User: The target is a DUF3887 domain-containing protein from Pontibacter arcticus.

Target sequence: MAVLLHGALQGSDFSLLQPYIPTKQVYDKLMQLGNAPVRESLLLYLPDQIQNDFQKDFSQLLKDGALLEMNWAEAKIKRITADTALVKNTTIIPVKLEIAAYGLPPVPITFNVIRLDGKYYYLGPLQIPNKDLNTPQQKF

Starting minibinder sequence: MSEEQRRLEELLELALRIVEETKAGRFELDPDDNGNATLYTPKYIYYFRFEDGKVVARERPRNQ

Co-folded model of the target and the binder:
């Protein structure tokens, strides 16, 4: 999932991610099969909007990176961090991806993944976690 | 897919297997410029490198 996202960012190609974004049918299965904590987390998503929202997040992420002078085509993964021990059906996994172009500080990107029947799916929000980096303002 | 991306996917798959088997709960994977990587878990550090197209891992307990 993190490597696929990196490839999509390098090529500005959201279509690489689309097969791995939950459809309404996948969301409904996750709600049916998930335990209570997982179902509670999934209620934060609107099933008819998940793909559209993730695509908007991807587009905004490309813009935010450009404002930070990121060269996505030349950027490399510097660190992948995940916060779960077990990969089971309906497990939500927070992921942090740190990407840097040569000579620039790494840019942090966060997203979630969830597993259903041996497949992984993206969940939002897909973002640079510091919102102040989304505005091209002078430091102080 | 590039060879660099394929190598990183292989290292990430190995990292996820180790995390699952050890029940680490959290991990950090740091690729380097040579196509190798370091996996940090709460109790152990794993040094991954490719030797003759195969991944070799070395394990070290964390200090503190």
């Amino acid at each position: 999932m993190a490597v696929l996202l990196h490839g999509a960012l390098q090529g500005s190609d959201f279509s690489l991610l689309q097969p791995y974004i939950p459809t309404k049918q996948v969301y409904d299965k996750l709600m049916q099969l998930g335990n209570a904590p997982v179902r509670e987390s999934l209620l934060l998503y609107l099933p008819d909007q998940i793909q559209n929202d993730f695509q908007k997040d991807f587009s905004q992420l490309l813009k935010d990176g450009a404002l930070l002078e990121m060269n996505w085509a030349e950027a490399k993964i510097k660190r992948i961090t995940a916060d779960t021990a077990l990969v089971k059906n309906t497990t939500i996994i927070p992921v942090k991806l740190e990407i840097a172009a040569y000579g620039l500080p790494p840019v942090p990107i966060t997203f979630n993944v969830i597993r259903l029947d041996g497949k992984y799916y993206y969940l939002g929000p897909l973002q640079i976690p510091n919102k102040d980096l989304n505005t091209p303002q002078q430091k102080f | 897919m590039s060879e660099e991306q394929r190598r990183l996917e292989e290292l990430l798959e190995l990292a996820l297997r180790i995390v699952e088997e050890t029940k680490a709960g959290r991990f950090e994977l740091d690729p380097d410029d040579n196509g190798n990587a370091t996996l940090y878990t709460p109790k152990y550090i794993y040094y991954f490198r490719f030797e003759d197209g195969k991944v070799v891992a070395r394990e070290r307990p964390r200090n503190q």

Reply: All structures and effects on binding discussed here are inferred by computation, not measured.

User: The first replacement in the binder is E28T. E28, on the first strand, lies against target R79 and forms a salt bridge with it. How does threonine compare?

Reply: The calculation favors it, and this design becomes the reference for comparison. T28 still rests on target R79 and trades the salt bridge for a hydrogen bond to target T81. That bond and threonine's preference for strands may both help.

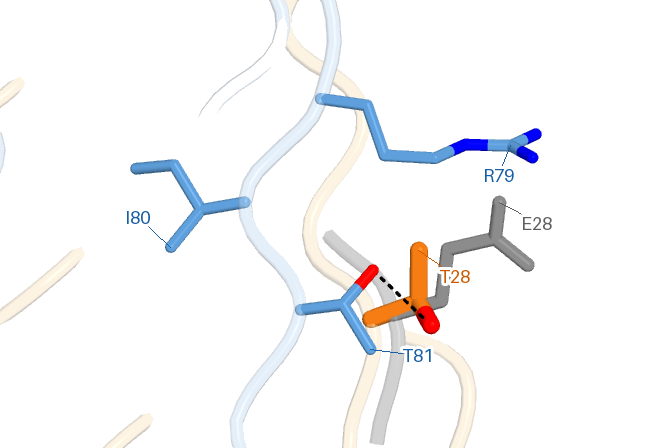
E28T near target R79, I80 and T81, with the old side chain in gray, the new one in orange and target residues in blue. Throughout, dashed lines are the polar contacts of just the one model drawn; the text goes by what most predictions agree on, which may be fewer bonds.

User: What about adding E4A, L8F and L12Y in the binder's first helix? E4 pairs with target K76, L8 touches target V3 and I77, and L12 meets target I80.

Reply: This design is strongly disfavored, and no reliable complex emerges. The aromatic rings may be too bulky here, though losing the salt bridge could also matter.

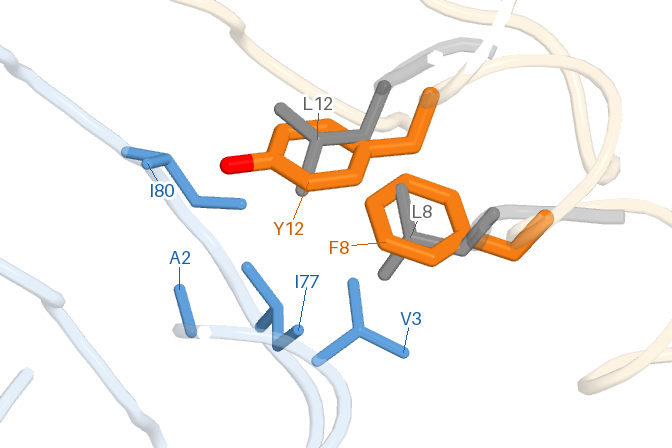
L8F and L12Y beside target A2, V3, I77 and I80.

User: Take Q5R with F27Y. Helix residue Q5 touches target V3 and hydrogen-bonds to target Q10. Strand residue F27 lies against target A82 and T84, pairing backbones with the former.

Reply: The calculation disfavors the pair. R5 keeps target V3 but loses the hydrogen bond, while Y27 keeps target A82 but leaves T84. Binder L12 also slips off target I80. Any of these losses could contribute.

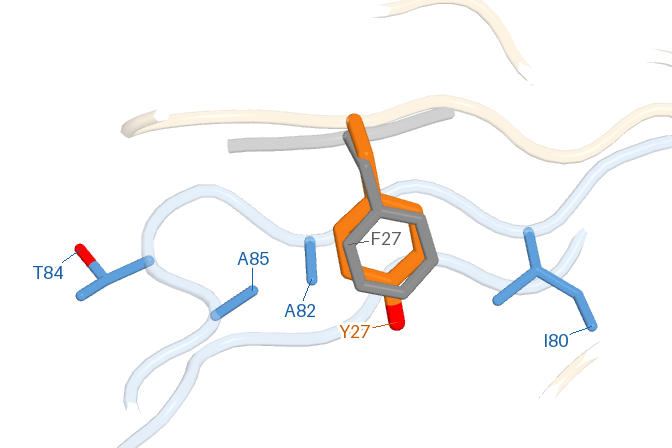
F27Y with target I80, A82, T84 and A85.

User: How do Q5L, K23G and G25P fare? Q5 meets target V3 and Q10. In the binder's loop, K23 rests on target L86 and the G25 backbone hydrogen-bonds to target T84.

Reply: The calculation is essentially indifferent, so the reference still carries only E28T. L5 touches target V3 and H6, the P25 backbone bonds to target T84 and A85, and binder A24 gains a backbone bond to target T84. These gains may be offset by the lost bond to target Q10 and by G23 only grazing target L86.

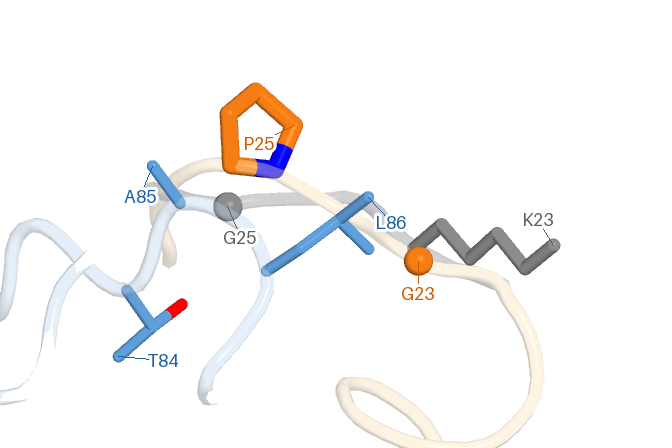
G25P and K23G alongside target T84, A85 and L86.

User: Consider L8N with R26A. L8 sits against target V3 and I77, and R26, on the strand, against target D83.

Reply: They are disfavored by a wide margin, and the binder cannot be placed with confidence. A polar asparagine probably suits that hydrophobic patch poorly, but its effect cannot be separated from that of R26A.

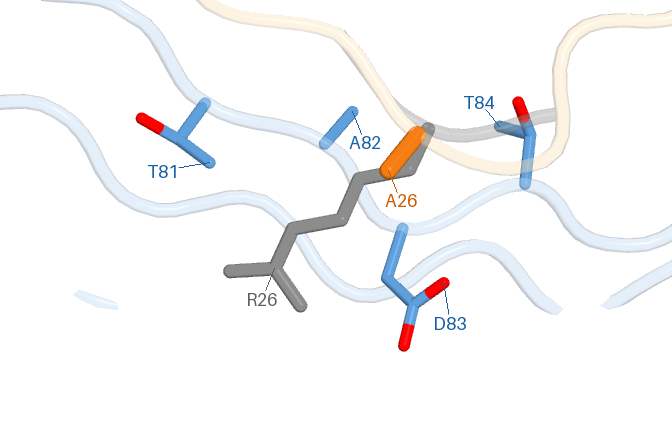
R26A near target T81, A82, D83 and T84.

User: And Q5N, V19I and P31V? In the helix, Q5 contacts target V3 and Q10, and V19 just brushes target T84. On the strand, P31 rests on target I77.

Reply: This combination is disfavored. Its modelled arrangement is too uncertain for contacts to explain why.

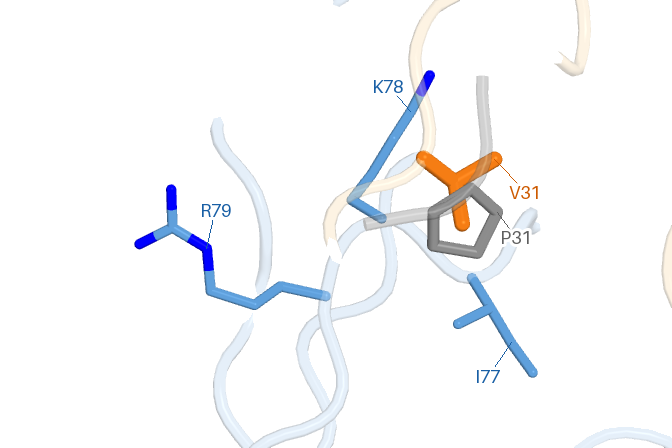
P31V beside target I77, K78 and R79.

User: What happens with L8K, L12R and D33E? The leucines cover target V3, I77 and I80, and loop residue D33 forms a salt bridge with target K78.

Reply: The calculation heavily disfavors this design and gives no dependable complex. Placing positive charges against hydrophobic side chains is a plausible cost, while the part played by D33E is unknown.

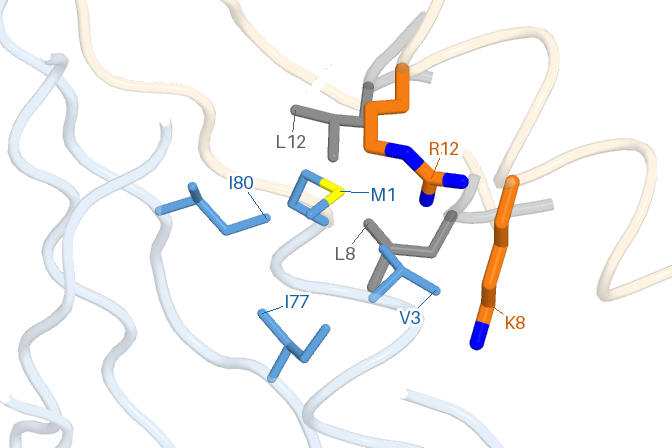
L12R and L8K with target M1, V3, I77 and I80.

User: Suppose the only replacement is L12M, where leucine touches target I80.

Reply: It is neither favored nor disfavored, and the reference stands. M12 also touches target I80, suggesting that a flexible hydrophobic chain can do the same job.

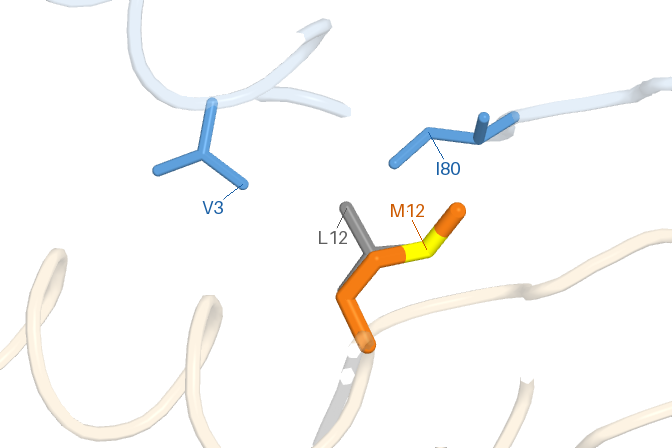
L12M near target V3 and I80.

User: What about L12I, at that same contact with target I80?

Reply: The calculation shows no real preference, so L12 stays. Isoleucine preserves the contact, which appears tolerant of where the side chain branches.

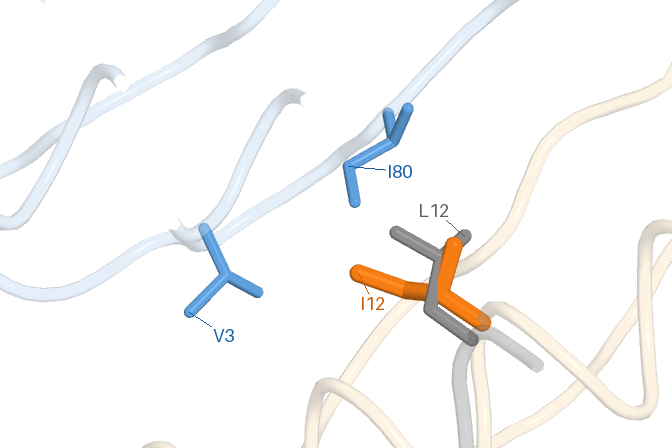
L12I near target V3 and I80.

User: On the binder's strand, D30 lies along target R79 and makes a salt bridge with it. What does D30G do?

Reply: It is strongly disfavored, leaving no trustworthy placement of the binder. As a lone replacement, it shows that this position matters to the prediction. Glycine removes the charge pair and may also loosen the strand.

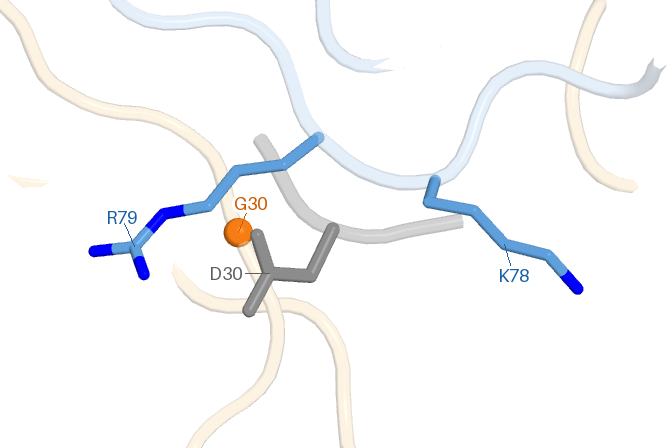
D30G beside target K78 and R79.

User: Next is L12E with G25P. L12 touches target I80, and G25 bonds through its backbone to target T84.

Reply: The calculation strongly favors this design, which becomes the reference, carrying L12E, G25P and E28T. E12 hydrogen-bonds to the backbone of target M1, A2 and V3 and lies against M1 and V3. P25 makes backbone bonds with target T84 and A85 and rests on the latter.

Elsewhere, binder Q5 switches its hydrogen bond from target Q10 to the V3 backbone, V19 settles on target T84, and E20 bonds to target Y120. L8 loses contact with target I77, and R26 with target D83.

The start of a helix exposes backbone NH groups that suit a carboxylate, so E12 probably caps the target's N-terminal helix. Proline may stiffen the binder's loop. G25P appeared earlier in a neutral design, which hints at a role for E12, but neither replacement is isolated.

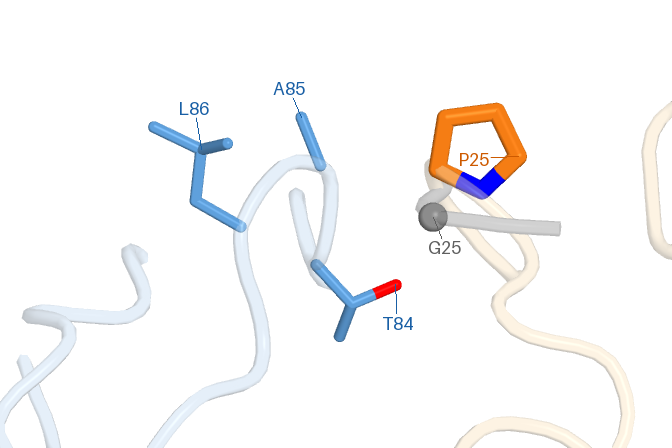
G25P with target T84, A85 and L86.

User: From there, what about E4R, E12D and P25I? E4 pairs with target K76, E12 bonds to target M1 through V3, and P25 meets target T84 and A85.

Reply: Together they are sharply disfavored, with no reliable geometry to inspect. Arginine may repel target K76, aspartate may be too short for the cap, and isoleucine lacks proline's constraint on the backbone.

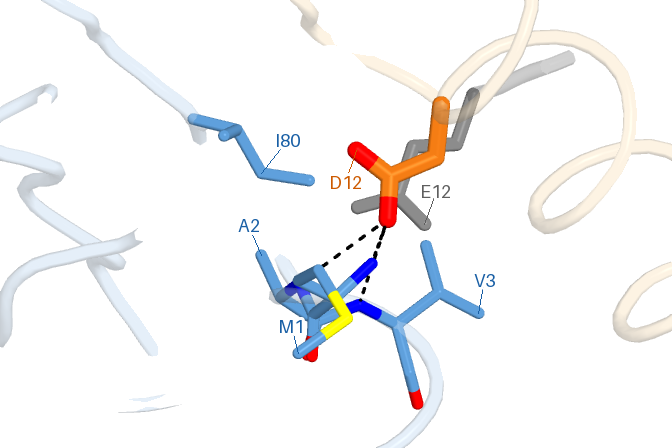
E12D near target M1, A2, V3 and I80.

User: Along the strand, consider R26E, T28E and P31I. In the reference, the R26 backbone bonds to target T84, T28 touches target R79, and P31 touches target I77.

Reply: The calculation disfavors them. E28 restores the salt bridge to target R79, I31 keeps target I77 and adds a backbone bond to target K78, and F27 reaches target I80. However, E26, while keeping its backbone bond, brings negative charge close to target D83. That repulsion may outweigh the gains, and T28E also reverses a replacement favored earlier.

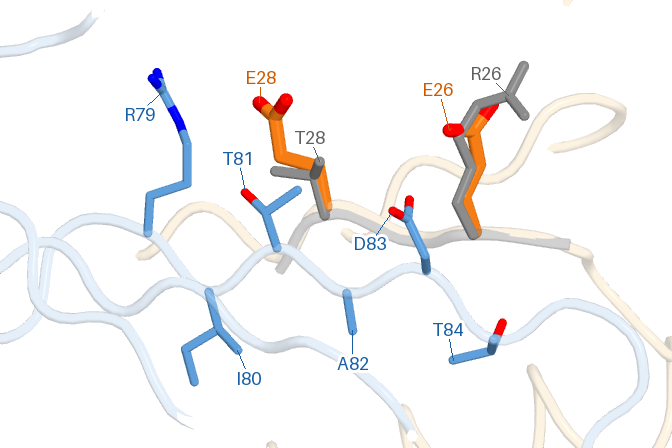
T28E and R26E alongside target R79, I80, T81, A82, D83 and T84.

User: How does E12D do when paired with A24V? E12 bonds to the backbone of target M1, A2 and V3, and loop residue A24 uses its own backbone to bond to target T84.

Reply: This design is strongly disfavored. V24 keeps its bond, whereas D12 touches target V3 but loses the capping hydrogen bonds. Aspartate's shorter reach is the likely cause, though a cost from valine cannot be excluded.

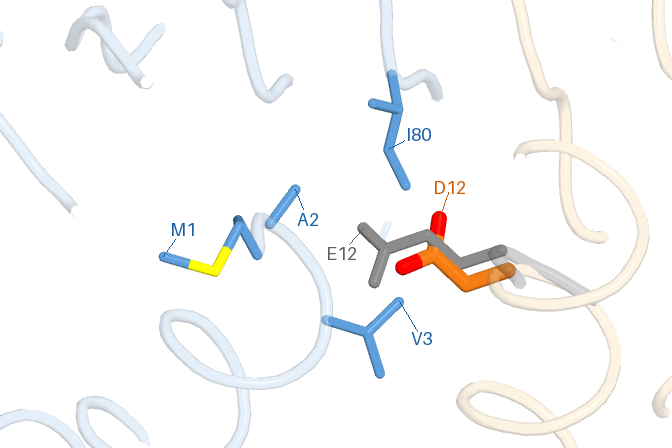
E12D with target M1, A2, V3 and I80.

User: What of L14R, K23Q and T28Q? Neither L14 in the helix nor K23 in the loop has a persistent target contact in the reference, while T28 rests on target R79.

Reply: The design is favored by the calculation, and all three replacements enter the reference. Q28 lies against both target R79 and T81, while R14 and Q23 make no lasting contact. Glutamine's longer reach may help, but the other replacements could act through the binder's own fold or charge.

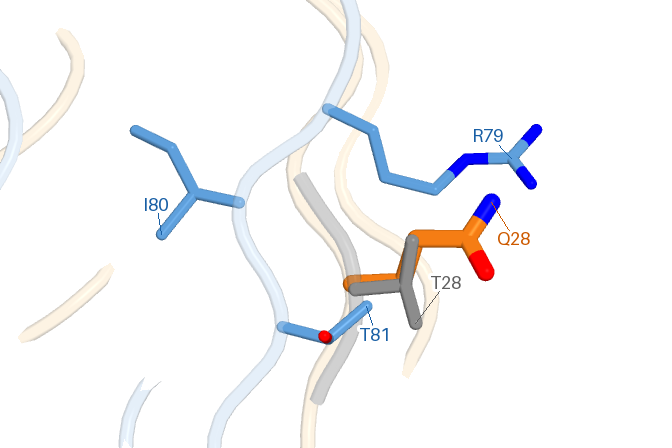
T28Q beside target R79, I80 and T81.

User: And L16H with D30N? Helix residue L16 only grazes target Y120, and D30 has its salt bridge to target R79.

Reply: The calculation disfavors this by a large margin. H16 makes only glancing contact with target M1, as does N30 with target K78 and R79. Asparagine is close to aspartate in size but uncharged, so together with D30G this suggests that the charge matters. Histidine may add its own penalty.

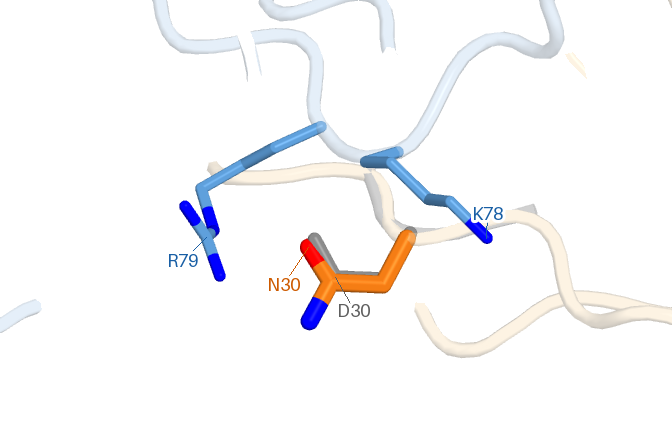
D30N near target K78 and R79.

User: Which design comes out best overall?

Reply: The one carrying L12E, L14R, K23Q, G25P and E28Q relative to the start. It is strongly favored over the starting binder, and its interface is predicted with confidence.

Final sequence: MSEEQRRLEELEERALRIVEETQAPRFQLDPDDNGNATLYTPKYIYYFRFEDGKVVARERPRNQ

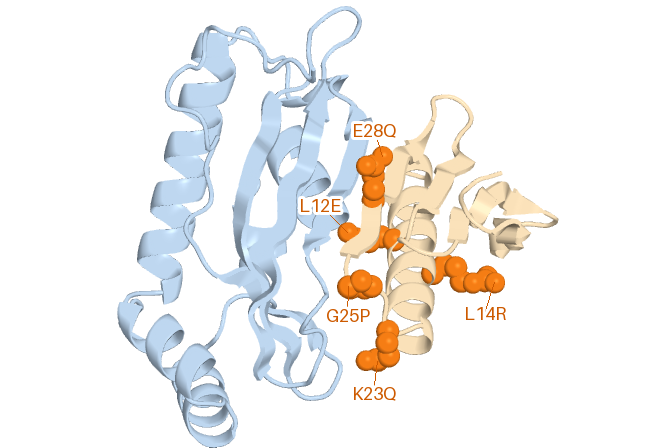
The whole final complex, with the target in pale blue, the binder in pale orange and side chains that differ from the start as orange spheres.

User: What does this target want from a binder?

Reply: The predictions favor a binder strand that pairs with the target's, with F27 and L29 making backbone bonds to target A82 and I80. Those hydrophobic side chains and P31 cover target I77, I80 and A82. Acidic residues meet the surrounding positive charges. D30 with target R79 has the best support, while E4, E20 and D33 pair with target K76, R115 and K78 respectively. At binder position 28, the favored designs carry neutral, polar threonine or glutamine.

On the binder's helix, they favor a glutamate at position 12, long enough to reach the target's N-terminal backbone, together with a loop proline at 25 against target T84 and A85. Leucine remains at position 8, beside target V3.

The predictions argue against removing the acid at binder position 30 or shortening the one at 12. Designs with an aromatic or polar residue at 8, or an acid at 26 near target D83, are also disfavored. Apart from D30G, these warnings come from combined replacements, so each one's share of the cost is uncertain.